# Substitutions in a minibinder against a Providencia alcalifaciens ProQ/FINO family protein

The binder covers a mostly helical surface of this ProQ/FINO family protein from Providencia alcalifaciens: a helix near the end of the target sequence, a neighbouring helical stretch and an adjoining loop.

Target sequence: MSLEEAIAVLSEYSPNLFPNGQLRPMAIGTRGALFADKKEQELSISYKKIKRCLAAISHSVKYRTTIMPDAVRFDKDGQPSGVVTELDVADTLKRIQKLAK

Starting binder, 79 residues: SAEMRAILDKKGNLKRLKVFVNGKWYSFNAKIVPELAEFFLLLAENILKKLKESGKPDSEAGKEVKKAIEVLRKLVAAQ

Predicted structure:
Amino acid sequence: MSLEEAIAVLSEYSPNLFPNGQLRPMAIGTRGALFADKKEQELSISYKKIKRCLAAISHSVKYRTTIMPDAVRFDKDGQPSGVVTELDVADTLKRIQKLAK
Amino acid sequence: SAEMRAILDKKGNLKRLKVFVNGKWYSFNAKIVPELAEFFLLLAENILKKLKESGKPDSEAGKEVKKAIEVLRKLVAAQ
């Protein structure tokens, strides 16, 4: 699944998560919130596909470059919900380091 | 507090970038840094901003991150 496909799929069901397709840090618990929406609204997207889309986004270089200290996290409804921490940045650096052999 | 240091070769080109975050140093060779130059530049600017806020812009850490910013600025401009 491509990054562009994953953004398009999630934006169909949660248009405020990435306004205009622009990646930004997601709130902690976004997977659970999207799962709740699927269940409560009886959405046609599967739980497996939601997970695949989120994985494609979170593992992408483009998403990782949004993980800056003090960057605001946004929930699926476009509301501020937390901030990127030093621990989050360290995790991102560790993942980038694994790509650089 | 976070830090960043650019290690240069004899010609002044980036050889290695080192970043200190959450109590640990991470090292990146020059091959990967240009593809992520904007990310590292934004991170360097954030580090310098926090040093300024704590009254330490001219500390050893402040001088090192300012050097890294200059190198990263050139890498971003080359794109």

The binder's second and third strands lie against the target helix carrying Val89, Leu93, Ile96 and Gln97. Its first helix also meets this surface and reaches target Thr65, Met68, Pro69 and Asp70. Each step alters the template, meaning the best design so far. All structures and effects described here are a model's predictions, plausible but untested by experiment.

## Step 1

One would expect the Phe28 to Glu variant to bind much more weakly than the template. In the binder's third strand, Phe28 rests against target Leu93, Ile96 and Gln97. The variant has no reliable bound arrangement, probably because a carboxylate is costly to bury beside these hydrocarbon groups. Phe28 stays.

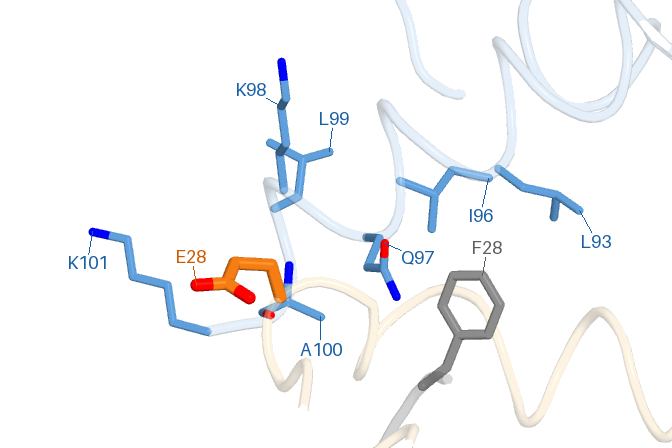
Phe28 to Glu, overlaid on the earlier design's pose near target Leu93, Ile96 and Gln97, with the old side chain gray, the new one orange and target residues blue. Dashes in these pictures mark polar contacts in a single prediction; the text counts only contacts that most of the models share.

## Step 2

After Lys31 to Arg, the binder is predicted to hold the target more tightly than the template does. The loop lysine has no lasting target contact, and arginine only grazes target Ala100, which hardly explains the gain. Arg31 enters the template.

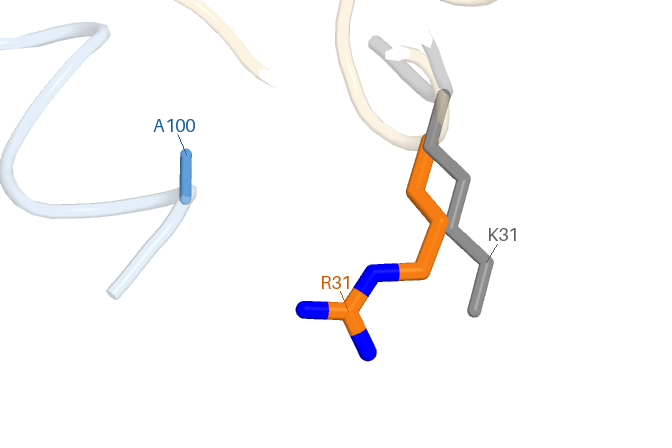
Lys31 to Arg beside target Ala100.

## Step 3

Introducing Tyr26 to Ile, Phe28 to Thr and Leu42 to Met decreases predicted affinity. In the third strand, Ile26 keeps target Ala90 and Leu93 but loses Lys94 and Gln97, while Thr28 gives up Leu93 and Ile96 and only brushes Gln97. Helical Met42 adds target Thr65 to its Met68 contact. The smaller strand residues plausibly leave the target helix poorly covered, though the effects cannot be separated. None is kept.

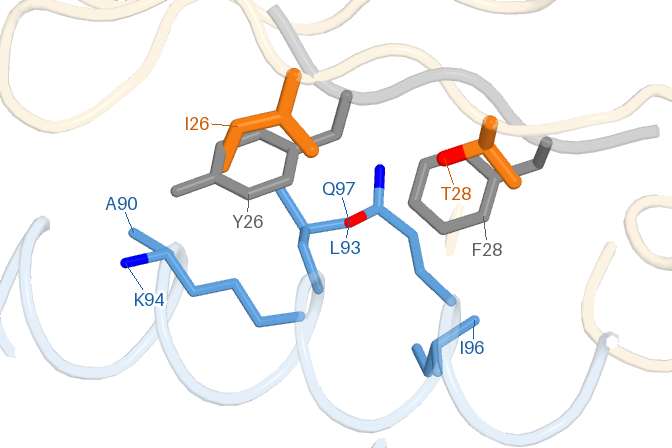
Tyr26 to Ile and Phe28 to Thr with target Ala90, Leu93, Lys94, Ile96 and Gln97.

## Step 4

The Phe28 to Tyr variant should, by prediction, bind about as tightly as the template. Tyrosine preserves the ring's contacts and adds a hydrogen bond to the backbone of target Leu93. Binder Tyr26 meanwhile loses target Ala90 and Gln97, perhaps offsetting that bond. The template is unchanged.

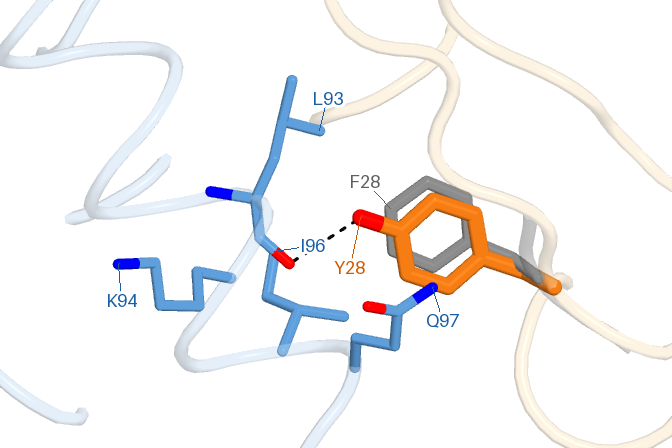
Phe28 to Tyr against target Leu93, Lys94, Ile96 and Gln97.

## Step 5

After Val21 to Trp, Phe28 to Tyr and Glu35 to Lys, the modelled grip is tighter than the template's. In the second strand, Trp21 retains valine's contacts with target Glu86, Val89, Ala90 and Leu93, reaches Pro69 and hydrogen-bonds to the Glu86 backbone. Tyr28 again bonds to the Leu93 backbone, and helical Lys35, like the glutamate, only skims target Val61.

Since Tyr28 alone is neutral, the larger residue at 21 is a plausible but unisolated source of the gain. All three carry forward.

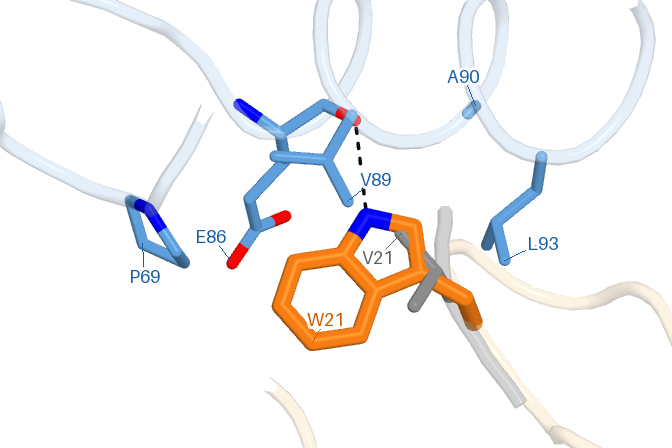
Val21 to Trp among target Pro69, Glu86, Val89, Ala90 and Leu93.

## Step 6

Introducing Tyr28 to Met leaves predicted affinity about the same. Methionine loses the hydrogen bond but still covers target Leu93, Ile96 and Gln97, and extends to Ala100. The position seems to need nonpolar bulk more than a ring. Tyr28 remains.

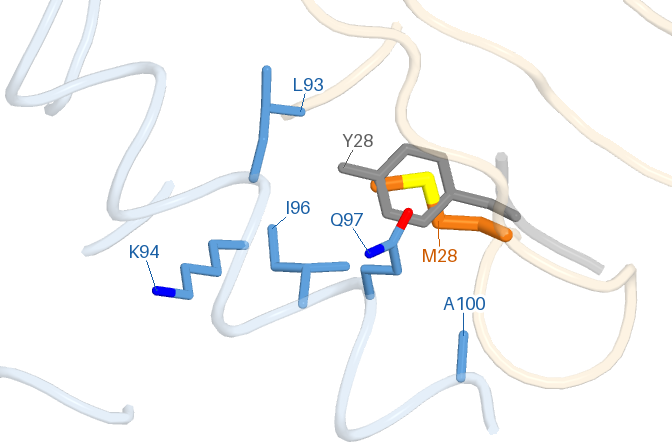
Tyr28 to Met with target Leu93, Ile96, Gln97 and Ala100.

## Step 7

One would expect the variant with Trp21 to Tyr and Glu38 to Leu to bind more tightly than the template. Tyr21 touches the same target residues as tryptophan, without the bond to Glu86. On the binder helix, Leu38 meets target Thr65 just as glutamate does. Removing a charge there may ease burial, but the contacts do not settle the cause. Both join the template.

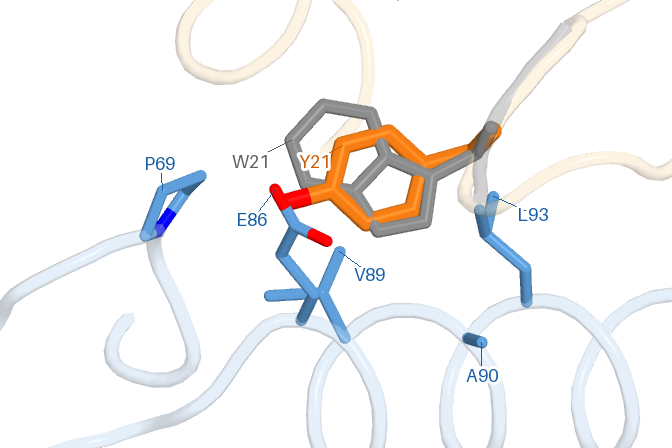
Trp21 to Tyr facing target Pro69, Glu86, Val89, Ala90 and Leu93.

## Step 8

After Tyr26 to Phe, Ile32 to Leu and Lys35 to Asn, the binder is predicted to hold on more loosely than the template. Phe26 keeps target Leu93 and Lys94 and adds Gln97, while Leu32 and Asn35 retain their predecessors' contacts with target Ala100 and Val61, respectively. Binder Phe40 loses target Ile96, but little else accounts for the decline. All three are dropped.

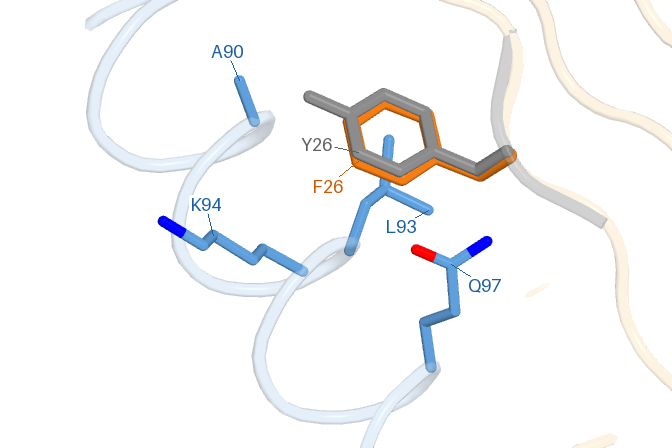
Tyr26 to Phe near target Ala90, Leu93, Lys94 and Gln97.

## Step 9

Introducing Leu36 to Tyr increases predicted affinity. From the binder's first helix, leucine touches target Val61 and Ile96. Tyrosine keeps both, reaches Arg64 and Leu99, and hydrogen-bonds to Arg64. A ring with a polar tip appears well suited to this nonpolar patch bordered by arginine. Tyr36 is adopted.

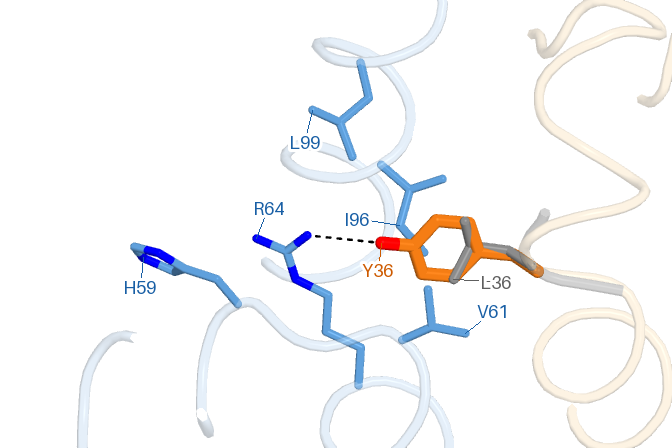
Leu36 to Tyr among target His59, Val61, Arg64, Ile96 and Leu99.

## Step 10

The variant with Tyr28 to Ser, Ile32 to Gly and Lys35 to Leu is expected to bind far more weakly than the template. The model cannot place it on the target with confidence. Serine removes the bulk covering target Leu93 and Ile96, while glycine removes the side chain against Ala100 and may destabilize the binder helix. Either could matter, and Leu35's share is unknown. The set is discarded.

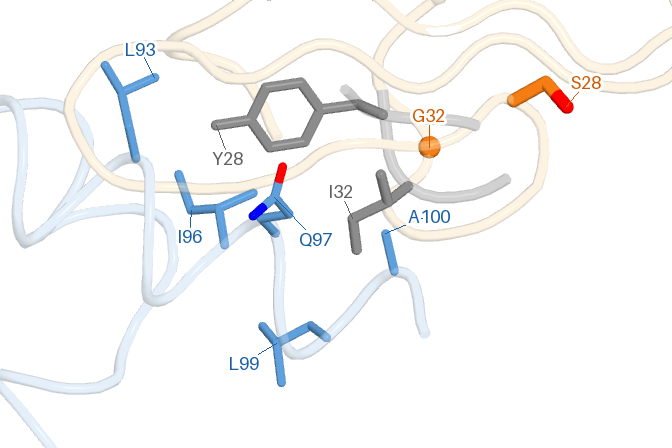
Tyr28 to Ser and Ile32 to Gly, overlaid on the earlier design's pose near target Leu93, Ile96, Gln97 and Ala100.

## Step 11

After Ile32 to Phe, the modelled hold is about as tight as the template's. Isoleucine meets target Ala100, and the ring also reaches Ile96 and Leu99. There is apparently room here, but the extra contact brings no clear benefit. Ile32 stays.

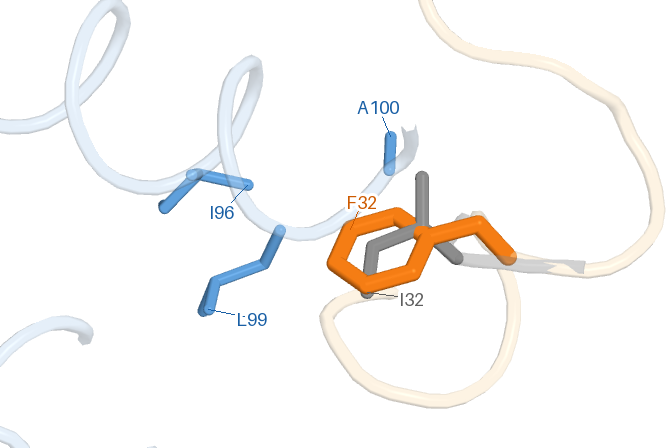
Ile32 to Phe beside target Ile96, Leu99 and Ala100.

## Step 12

Introducing Asn46 to Lys makes little difference to predicted affinity. Either side chain rests on target Pro69 from the binder helix. The salt bridge between binder Lys50 and target Asp70 disappears, suggesting that it contributes little. Asn46 is retained.

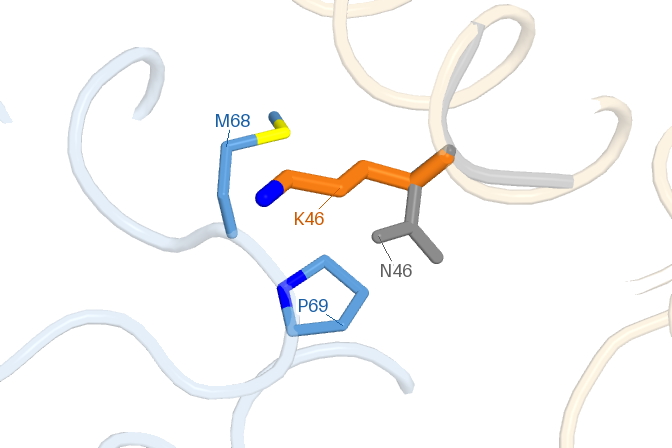
Asn46 to Lys near target Met68 and Pro69.

## Step 13

One would expect the variant with Tyr26 to Ile, Phe39 to His and Leu43 to Phe to bind much more weakly than the template. Helical Phe39 spans target Thr65, Met68, Thr92, Leu93 and Ile96. Histidine bonds to the target Arg64 backbone but keeps only Thr65 and Ile96 of that group. Phe43 trades target Leu93 for Val89, and Ile26 loses Lys94.

A more polar ring in the hydrophobic centre is a likely cost, although Ile26 also appears in the step 3 variant. The template stands.

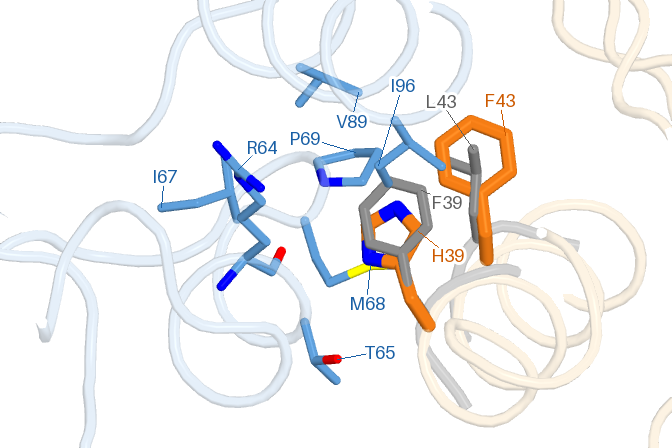
Phe39 to His and Leu43 to Phe with target Arg64, Thr65, Met68, Pro69, Val89 and Ile96.

## Step 14

After Arg31 to Leu, Lys35 to Leu and Phe40 to Pro, the predicted hold is far looser than the template's. Leu31 loses the light touch on target Ala100, Leu35 still skims Val61, and Pro40 loses Ile96. Binder Tyr36 also stops lying against target Arg64. Proline, lacking a backbone NH, may distort the binding helix, though it is not tried alone. None carries forward.

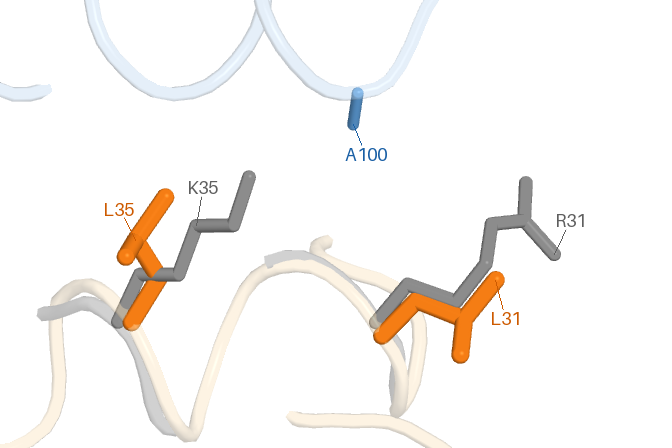
Lys35 to Leu and Arg31 to Leu, shown with target Ala100.

## Step 15

Introducing Val19 to Trp decreases computed affinity. This second-strand residue adds target Ala90 to its Leu93 contact, but binder Tyr21 loses target Val89 and Leu93, and binder Tyr26 also loses Leu93. The indole seems to crowd out its neighbours. Val19 stays.

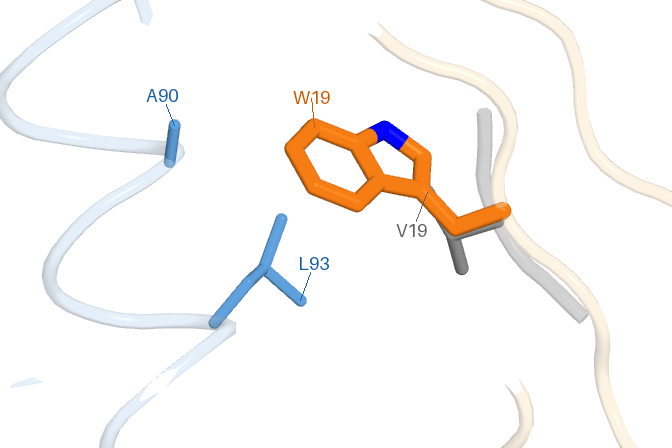
Val19 to Trp against target Ala90 and Leu93.

## Step 16

The Tyr36 to Gln variant is expected to bind more weakly than the template. Glutamine keeps target Ile96 but loses Val61, Arg64 and Leu99, along with the hydrogen bond. Polarity alone apparently cannot replace the ring's reach and nonpolar surface. Tyr36 remains.

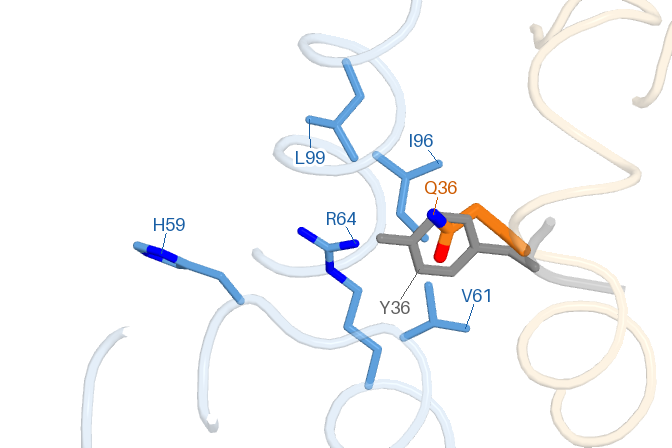
Tyr36 to Gln among target Val61, Arg64, Ile96 and Leu99.

## Step 17

After Tyr26 to Phe, the binder is predicted to hold on about as tightly as the template. Phenylalanine keeps target Leu93, Lys94 and Gln97 and adds Ala90. The hydroxyl looks dispensable, which points to Leu32, Asn35 or the combination as the cause of the decline in step 8. Tyr26 is kept.

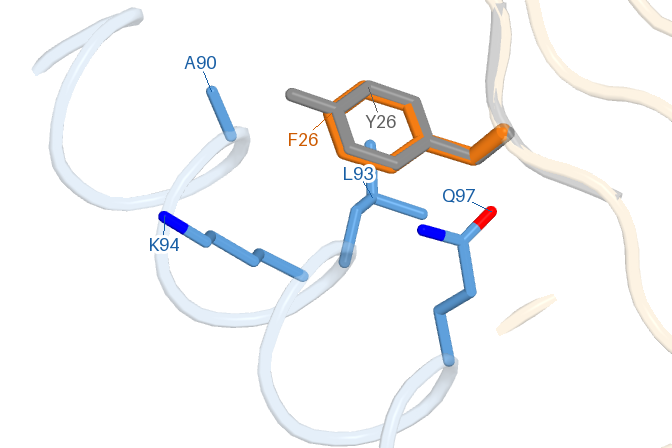
Tyr26 to Phe over target Ala90, Leu93, Lys94 and Gln97.

## The final design and what the target wants

The best design comes from step 9 and carries Tyr21, Tyr28, Arg31, Lys35, Tyr36 and Leu38. It is predicted to bind much more tightly than the starting binder, with a confidently modelled interface.

Final sequence: SAEMRAILDKKGNLKRLKVFYNGKWYSYNARIVPKYALFFLLLAENILKKLKESGKPDSEAGKEVKKAIEVLRKLVAAQ

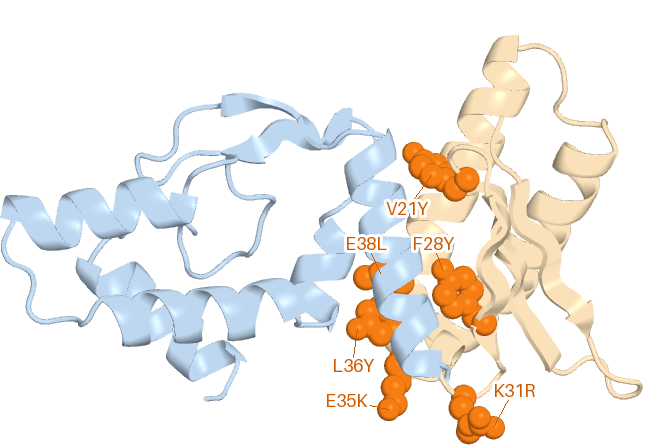
The final complex, with the target pale blue, the binder pale orange and side chains that differ from the start as orange spheres.

The predictions favor broad nonpolar cover of target Leu93 and Ile96, supplied by both the strands and the helix. Binder position 28 suits Phe, Tyr or Met, position 26 either Tyr or Phe, and position 19 a compact valine. Tyr36 is favored for spanning target Val61 and Leu99 while bonding to Arg64. With less direct evidence, the predictions support an aromatic residue at 21 and retaining Phe39 and Leu43 against target Met68 and Leu93. Toward the edges, Arg31 is preferred to lysine, while 32 accepts Ile or Phe and 46 accepts Asn or Lys.

They argue against glutamate at 28, glutamine at 36 and tryptophan at 19. Combined substitutions also caution against small polar residues at 28, isoleucine at 26, histidine at 39, leucine at 35, and glycine or proline in the binding helix.